Student: The target is a viral histone-like protein with this sequence: MNSLVKREVNIAITPHIELIKQLLIDSLEVVKHRASTSKASHYHFLRDNAIYYRVMRATGHTAALKQIVSNDFYSKTGIEVLALYDKEQRMFKDFPTIDDRNNVITKYDFSNKHHIISNRNIRILIITDEIGTSRVEETWNMIAHNIERLFTVELVVFLG

The starting design is an 88-residue minibinder: GDRSYQYLARDVDDGRRYIMDLDFRDGRATITLYDEDDPDPDNPFLEVSFPVPPGRRVELEFDDDAVSVVADDPNGRRLLFRILSDSR

Predicted complex (target, then binder):
């Protein structure tokens, strides 16, 4: 008997680009405050404070991602974002020109081409919906193995 | 401390119904939608989890067309996440 009605509400589930963007900005502020008093390792801090945004249906995640990794977002917020894809095929489909790919990278290139991010102040790492939430533990293991290269990262976000 | 709320939610766009859980625990907010007709706790339709500010209050705000998770901070009230309001 789990359908006792306490209150019926109306919702709209369509993700909105501005809502996702604002959630990231606000969460970054929250985690900055927590970091100032945290005794956790960097890896555990990132893991304990990650955002998980999972929806069964394809929604506006790609459109939101494109705005979040854009030069316009960076110039307005000062927040540099890096997004991880699993495979080049989906990444090239979503970002068809090389000029659009400054803030996206595959897991393979991330692990094997260290120079790509070595002089950057990446504050948010996004795990794209292509990787999905079914591979959350695998992804955290990858983050753990690379944690020293991610020393500037303050927030990890799983879009899925 | 910890707070949990449960609602019956209807998507205004396609009429689908969900069981909506709101959970505030350990400095995190989690919002979960389960299909009302075939709820599967391992496979929710939507799950969003994020850190909430360390401020004194995180509240639910009910408007005519939205349910909002808001926080008070020194710069005023801040919208953290928005869900449409209940039917009346």
């Amino acid at each position: 008997m789990n359908s006792l009605v306490k209150r019926e509400v109306n919702i709209a589930i369509t993700p909105h680009i501005e809502l996702i963007k604002q959630l990231l900005i606000d969460s970054l502020e929250v985690v900055k405050h927590r970091a100032s008093t945290s005794k956790a390792s960097h890896y555990h801090f990132l893991r304990d404070n990650a955002i998980y945004y999972r929806v069964m249906r394809a929604t506006g995640h790609t459109a939101a991602l494109k705005q979040i990794v854009s030069n316009d977002f960076y110039s307005k917020t000062g927040i540099e974002v890096l997004a991880l894809y699993d495979k080049e095929q989906r990444m090239f489909k979503d970002f068809p020109t090389i000029d659009d790919r400054n803030n996206v990278i595959t897991k393979y290139d991330f692990s094997n081409k260290h120079h790509i991010i070595s002089n950057r102040n990446i504050r948010i790492l996004i795990i794209t919906d292509e990787i999905g939430t079914s591979r959350v533990e695998e992804t955290w293991n990858m983050i753990a193995h690379n944690i020293e290269r991610l020393f500037t990262v303050e927030l990890v976000v799983f879009l899925g | 401390g910890d707070r949990s709320y449960q609602y019956l939610a209807r998507d205004v766009d396609d009429g689908r119904r969900y069981i909506m859980d709101l959970d505030f625990r350990d400095g995190r907010a989690t919002i979960t939608l389960y299909d009302e007709d075939d709820p599967d706790p391992d496979n929710p339709f939507l799950e969003v989890s994020f850190p909430v500010p360390p401020g004194r209050r995180v509240e639910l705000e009910f408007d005519d067309d939205a349910v909002s998770v808001v926080a008070d901070d020194p710069n005023g009230r801040r919208l953290l996440f928005r869900i449409l309001s209940d039917s009346r």

How does it sit?

Tutor: Every structure here is computed, and every verdict on binding comes from a prediction, with nothing measured. Binder strand 1 pairs with the target strand around V9 and I11, and binder strand 4 pairs with target Y52, R54 and M56. Binder F50 and F81 rest against a target helix, at L23 and L19 respectively.

Student: What does L8K do? Binder L8 lies against target E8 and shares a backbone hydrogen bond with V9.

Tutor: It is predicted to be neutral, so the starting design stays. Lysine keeps both contacts but forms no salt bridge with E8.

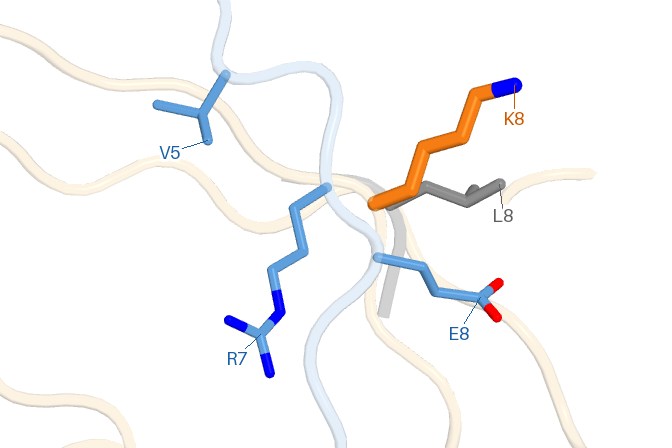
L8K beside target V5, R7 and E8, with the old side chain gray, the new one orange and target residues blue. Here and below, any dashes link polar atoms that lie close in one sampled model; a bond that most other predictions lack is treated as absent in the text.

Student: And I83E, where the isoleucine packs against target I11?

Tutor: Predicted affinity falls. The glutamate still meets I11, and binder D13 gains a hydrogen bond to target T14, but a charge probably sits poorly against that nonpolar side chain.

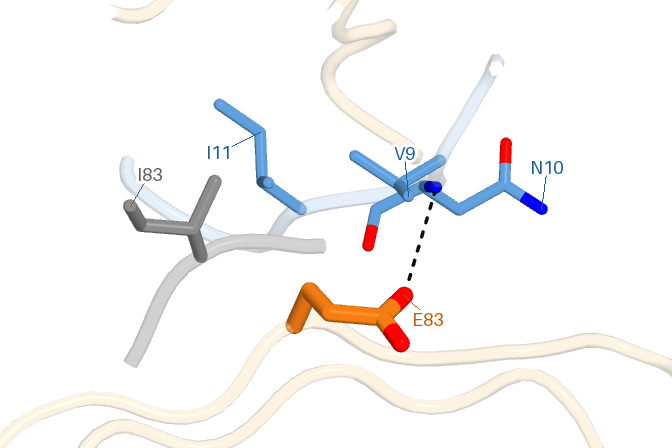
I83E with target V9, N10 and I11.

Student: Binder S49 pairs with the backbone of target Y52. What about S49N?

Tutor: Predicted affinity holds steady. Asparagine keeps the pairing, which uses only main-chain atoms.

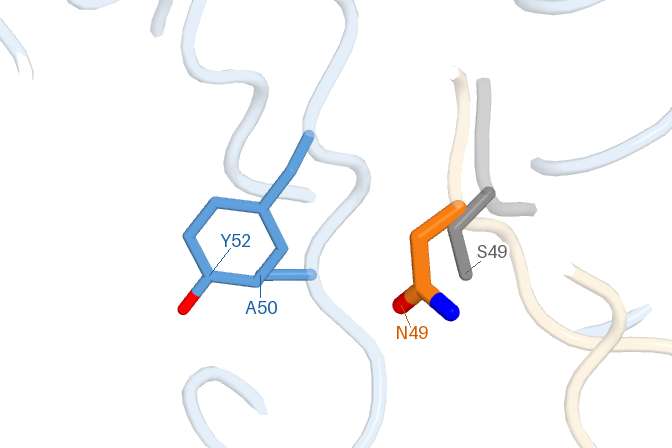
S49N near target A50 and Y52.

Student: How does Q6E+R28L fare? Binder Q6 has no steady contact, while R28 hydrogen-bonds to the backbone of target D48 and A50.

Tutor: The pair is predicted to destabilize the complex. E6 gains a salt bridge with target K6, but leucine cannot make arginine's hydrogen bonds. That loss may outweigh the gain, though this variant cannot separate them.

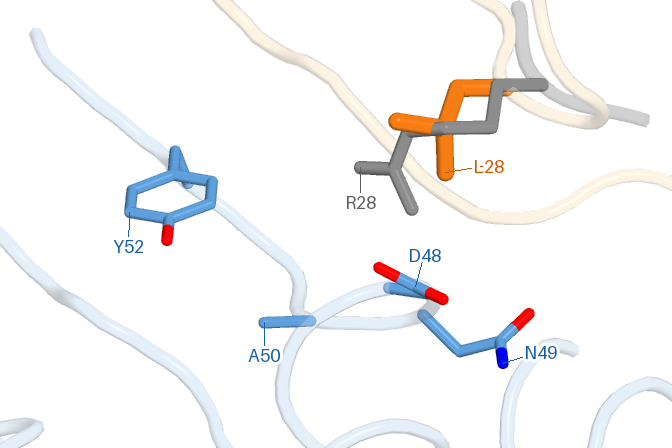
R28L with target D48, N49, A50 and Y52.

Student: Binder L84 only grazes target V9 through A12. What happens with L84G?

Tutor: It is predicted to stabilize the complex and becomes the best design so far. G84 makes backbone hydrogen bonds to target A12 and H16, and binder D64 and A66 make them to N10, although D11 stops packing against I13. Removing the side chain probably lets the backbones approach.

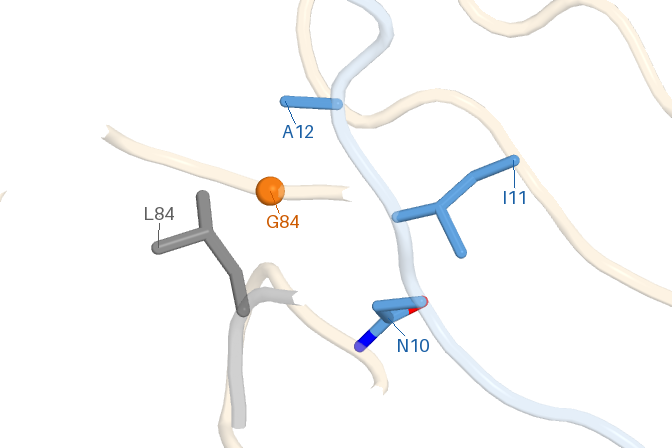
L84G beside target N10, I11 and A12.

Student: On that background, what about F50I+D65S? Binder F50 packs against target L23 and I51, and D65 only brushes N10 through A12.

Tutor: This variant is predicted to be deleterious. Both positions keep their partners, so the contacts offer no clear explanation. Isoleucine may fill the space less well than a ring, but D65S could contribute.

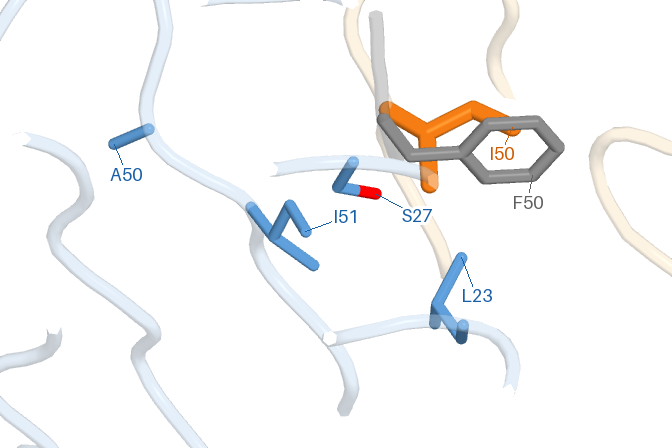
F50I among target L23, S27, A50 and I51.

Student: And L79F+I83L? Binder L79 scarcely reaches target L19, and I83 rests on I11.

Tutor: Predicted affinity rises, making this the best design so far, with L84G retained. L83 contacts target I11 and L19 and pairs with the backbone of A12, while F79 only skims D26. Leucine plausibly fits this nonpolar patch better, but neither substitution is tested alone.

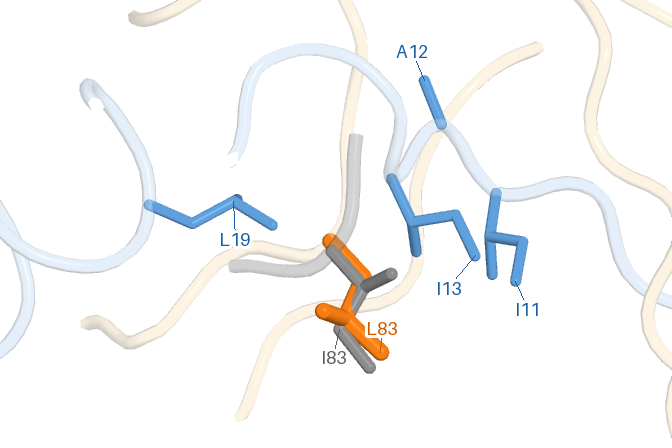
I83L with target I11, A12, I13 and L19, the old binder laid onto the new pose.

Student: What does P54L do? That loop proline hardly contacts target R34.

Tutor: It is predicted to be beneficial and joins the best design so far. Leucine packs against R34, probably because it reaches farther and can lie along the arginine's hydrocarbon stem.

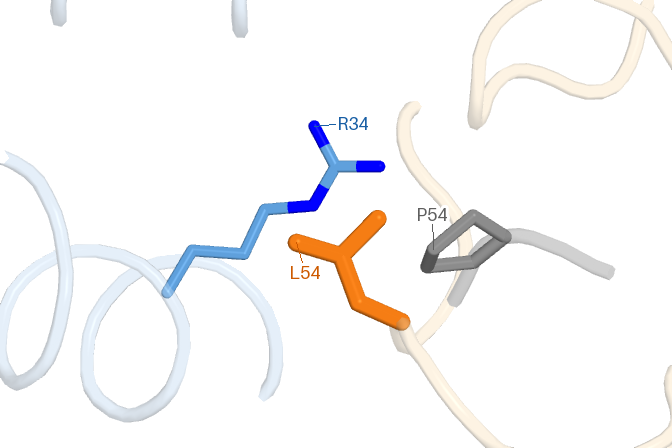
P54L beside target R34.

Student: What about F45Y+F50K? Binder F45 packs against target I13, M56 and T59, and F50 against L23.

Tutor: Together they are predicted to destabilize the complex. Y45 keeps I13 and its backbone bond to M56, but packs on V55 in place of M56 and T59. K50 hydrogen-bonds to target S27 while lying against L23. Either added polar group could be costly in these nonpolar surroundings.

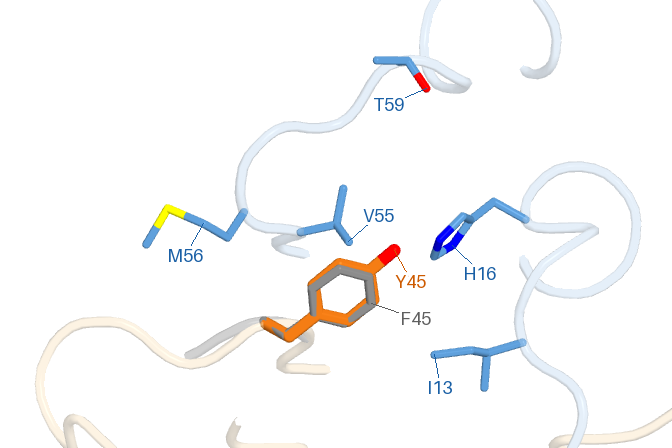
F45Y among target I13, H16, V55, M56 and T59.

Student: And F81I+G84E? Binder F81 now rests on target L23, and G84 pairs with A12.

Tutor: Predicted affinity falls sharply. I81 has no steady contact, and E84 pairs with target I11 instead. Binder D11, D13 and F62 also lose contacts. A lost ring and crowding at position 84 may shift the interface, but their shares are unknown.

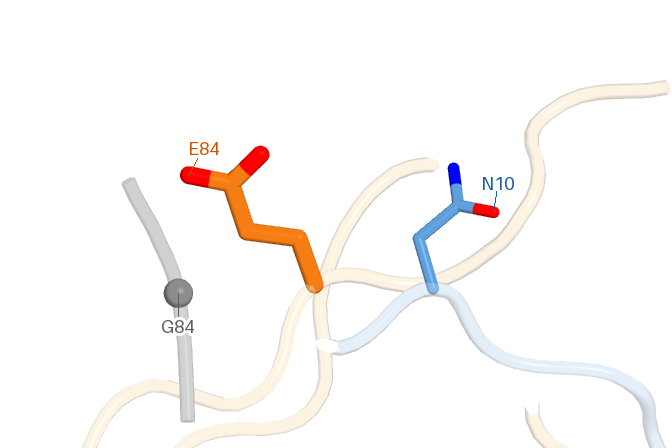
G84E near target N10, the old binder laid onto the new pose.

Student: Binder D64 has a backbone hydrogen bond to target N10. How does D64P do?

Tutor: It is predicted to be neutral and is not kept. The bond survives, presumably through the carbonyl, which proline retains.

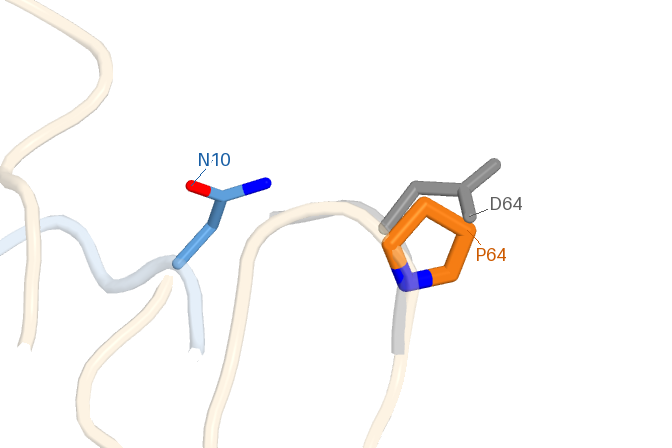
D64P beside target N10.

Student: What about Q6E alone? The glutamine now just brushes target V5 and K6.

Tutor: Predicted affinity is about the same. E6 makes no steady contact, and binder D13 loses its bond to target T14. This points toward R28L as the earlier pair's problem, although the background has changed.

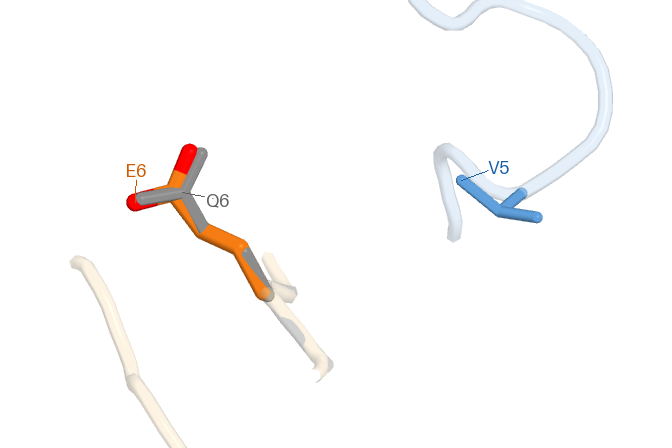
Q6E near target V5.

Student: And L8F? The leucine packs against target E8 and pairs with R7 and V9.

Tutor: The prediction hardly moves. Phenylalanine keeps the E8 and V9 contacts, though not the R7 bond, and its ring apparently adds little.

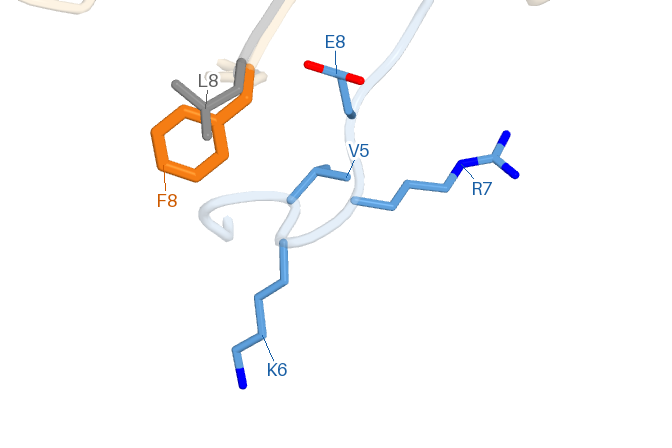
L8F alongside target V5, K6, R7 and E8.

Student: How about D14T+D64P? Binder D14 has no steady contact, and D64 bonds to target N10.

Tutor: This variant is predicted to be neutral. Threonine finds no steady partner either, and proline again preserves the N10 bond.

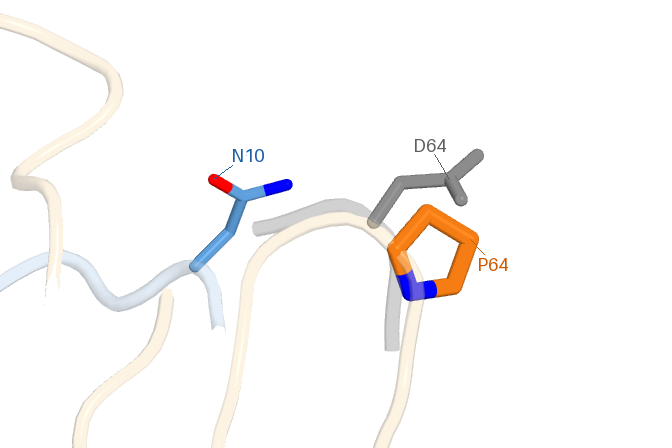
D64P with target N10.

Student: What does L8N+F62M do? Binder L8 sits as before, and F62 packs against target R7 and V9.

Tutor: It leaves predicted affinity about level. N8 keeps the E8 and V9 contacts, and methionine reaches both of the ring's partners. With lysine, phenylalanine and asparagine tolerated, position 8 seems to work mainly through its backbone.

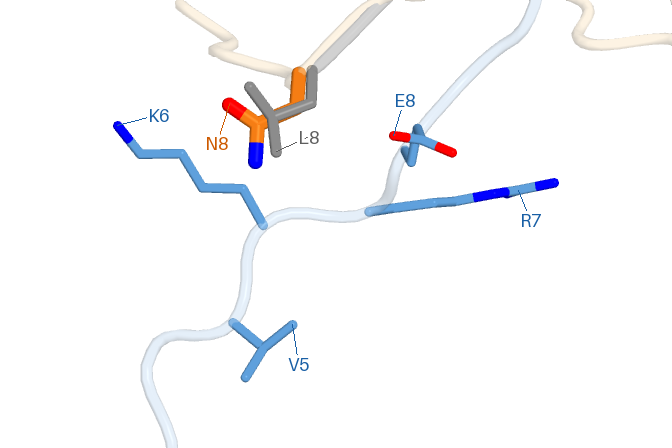
L8N beside target V5, K6, R7 and E8.

Student: And D13M+F62Y? Binder D13 hydrogen-bonds to target T14, and F62 lies on R7 and V9.

Tutor: The pair is predicted to be neutral. M13 gives up that bond and only grazes target A12, while Y62 keeps V9 alone. Binder D65 gains backbone pairing with A12, which may compensate.

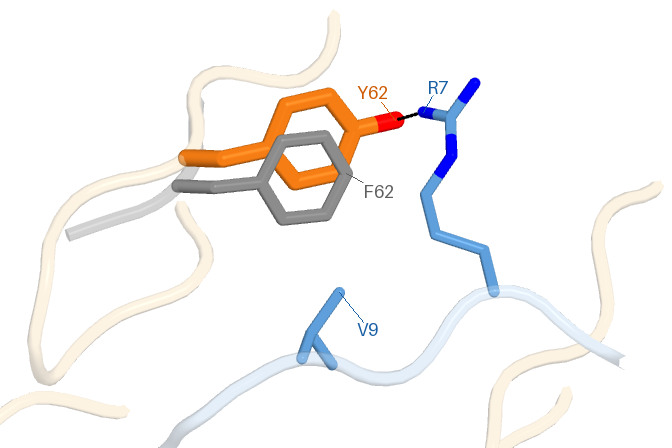
F62Y with target R7 and V9.

Student: Binder V52 makes a backbone hydrogen bond to target R34. What about V52A?

Tutor: It is predicted to be deleterious. Alanine keeps the bond, so the contacts do not explain the drop. Valine may help support the binder's loop.

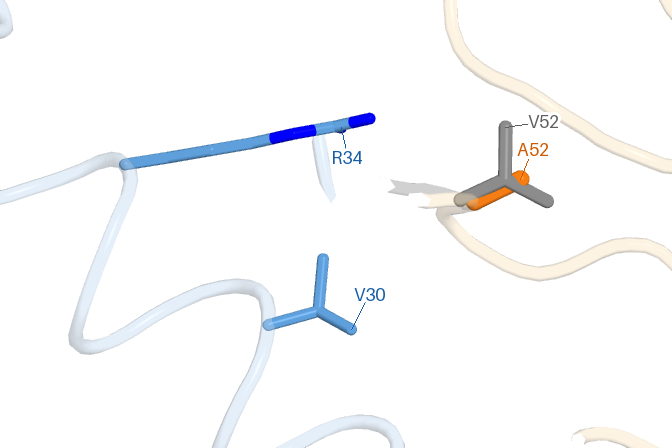
V52A near target V30 and R34.

Student: And L46P, where the leucine packs against target Y53 and V55?

Tutor: Predicted affinity falls. Proline keeps only V55, and neighboring binder F45 loses its packing on target I13 and its backbone bond to M56. Binder D11 also loses its bond to I13. Proline is constrained and lacks an amide hydrogen, so it probably distorts strand 4.

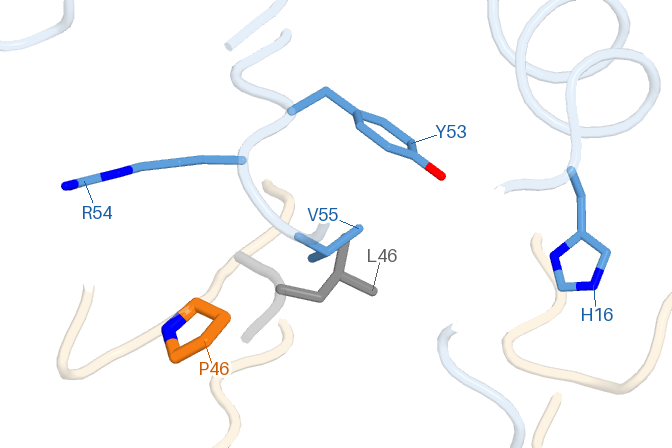
L46P with target H16, Y53, R54 and V55.

Student: Which design comes out best overall?

Tutor: The one carrying P54L+L79F+I83L+L84G, with a confidently modelled interface and a predicted affinity far above the start: GDRSYQYLARDVDDGRRYIMDLDFRDGRATITLYDEDDPDPDNPFLEVSFPVPLGRRVELEFDDDAVSVVADDPNGRRFLFRLGSDSR

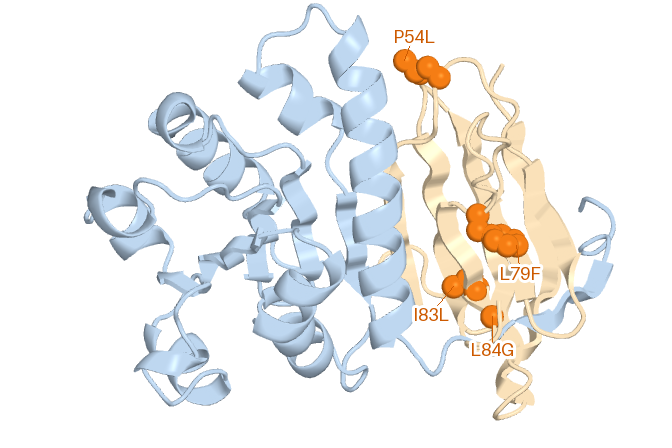
The final complex, with the target pale blue, the binder pale orange and side chains that differ from the start as orange spheres.

Student: So what does this target want from a binder?

Tutor: The predictions favor backbone pairing along two target stretches, R7 to A12 and Y52 to M56. Glycine at binder position 84 appears to make room along the first, and leucine at 46 suits the second.

They also favor nonpolar side chains against target I11, I13 and L23: leucine at binder position 83 and phenylalanine at 45, 50 and 81, though that evidence comes largely from paired substitutions. Near target R34, they prefer binder V52 and L54, and binder R28 seems worth keeping for its bonds to the backbone of target D48 and A50.

Binder positions 6, 8, 13, 14, 49, 62 and 64 tolerate the substitutions tried, with no predicted gain. The predictions argue against charge on the nonpolar patches, bulk at 84, smaller side chains at 50, 52 or 81, and proline at 46.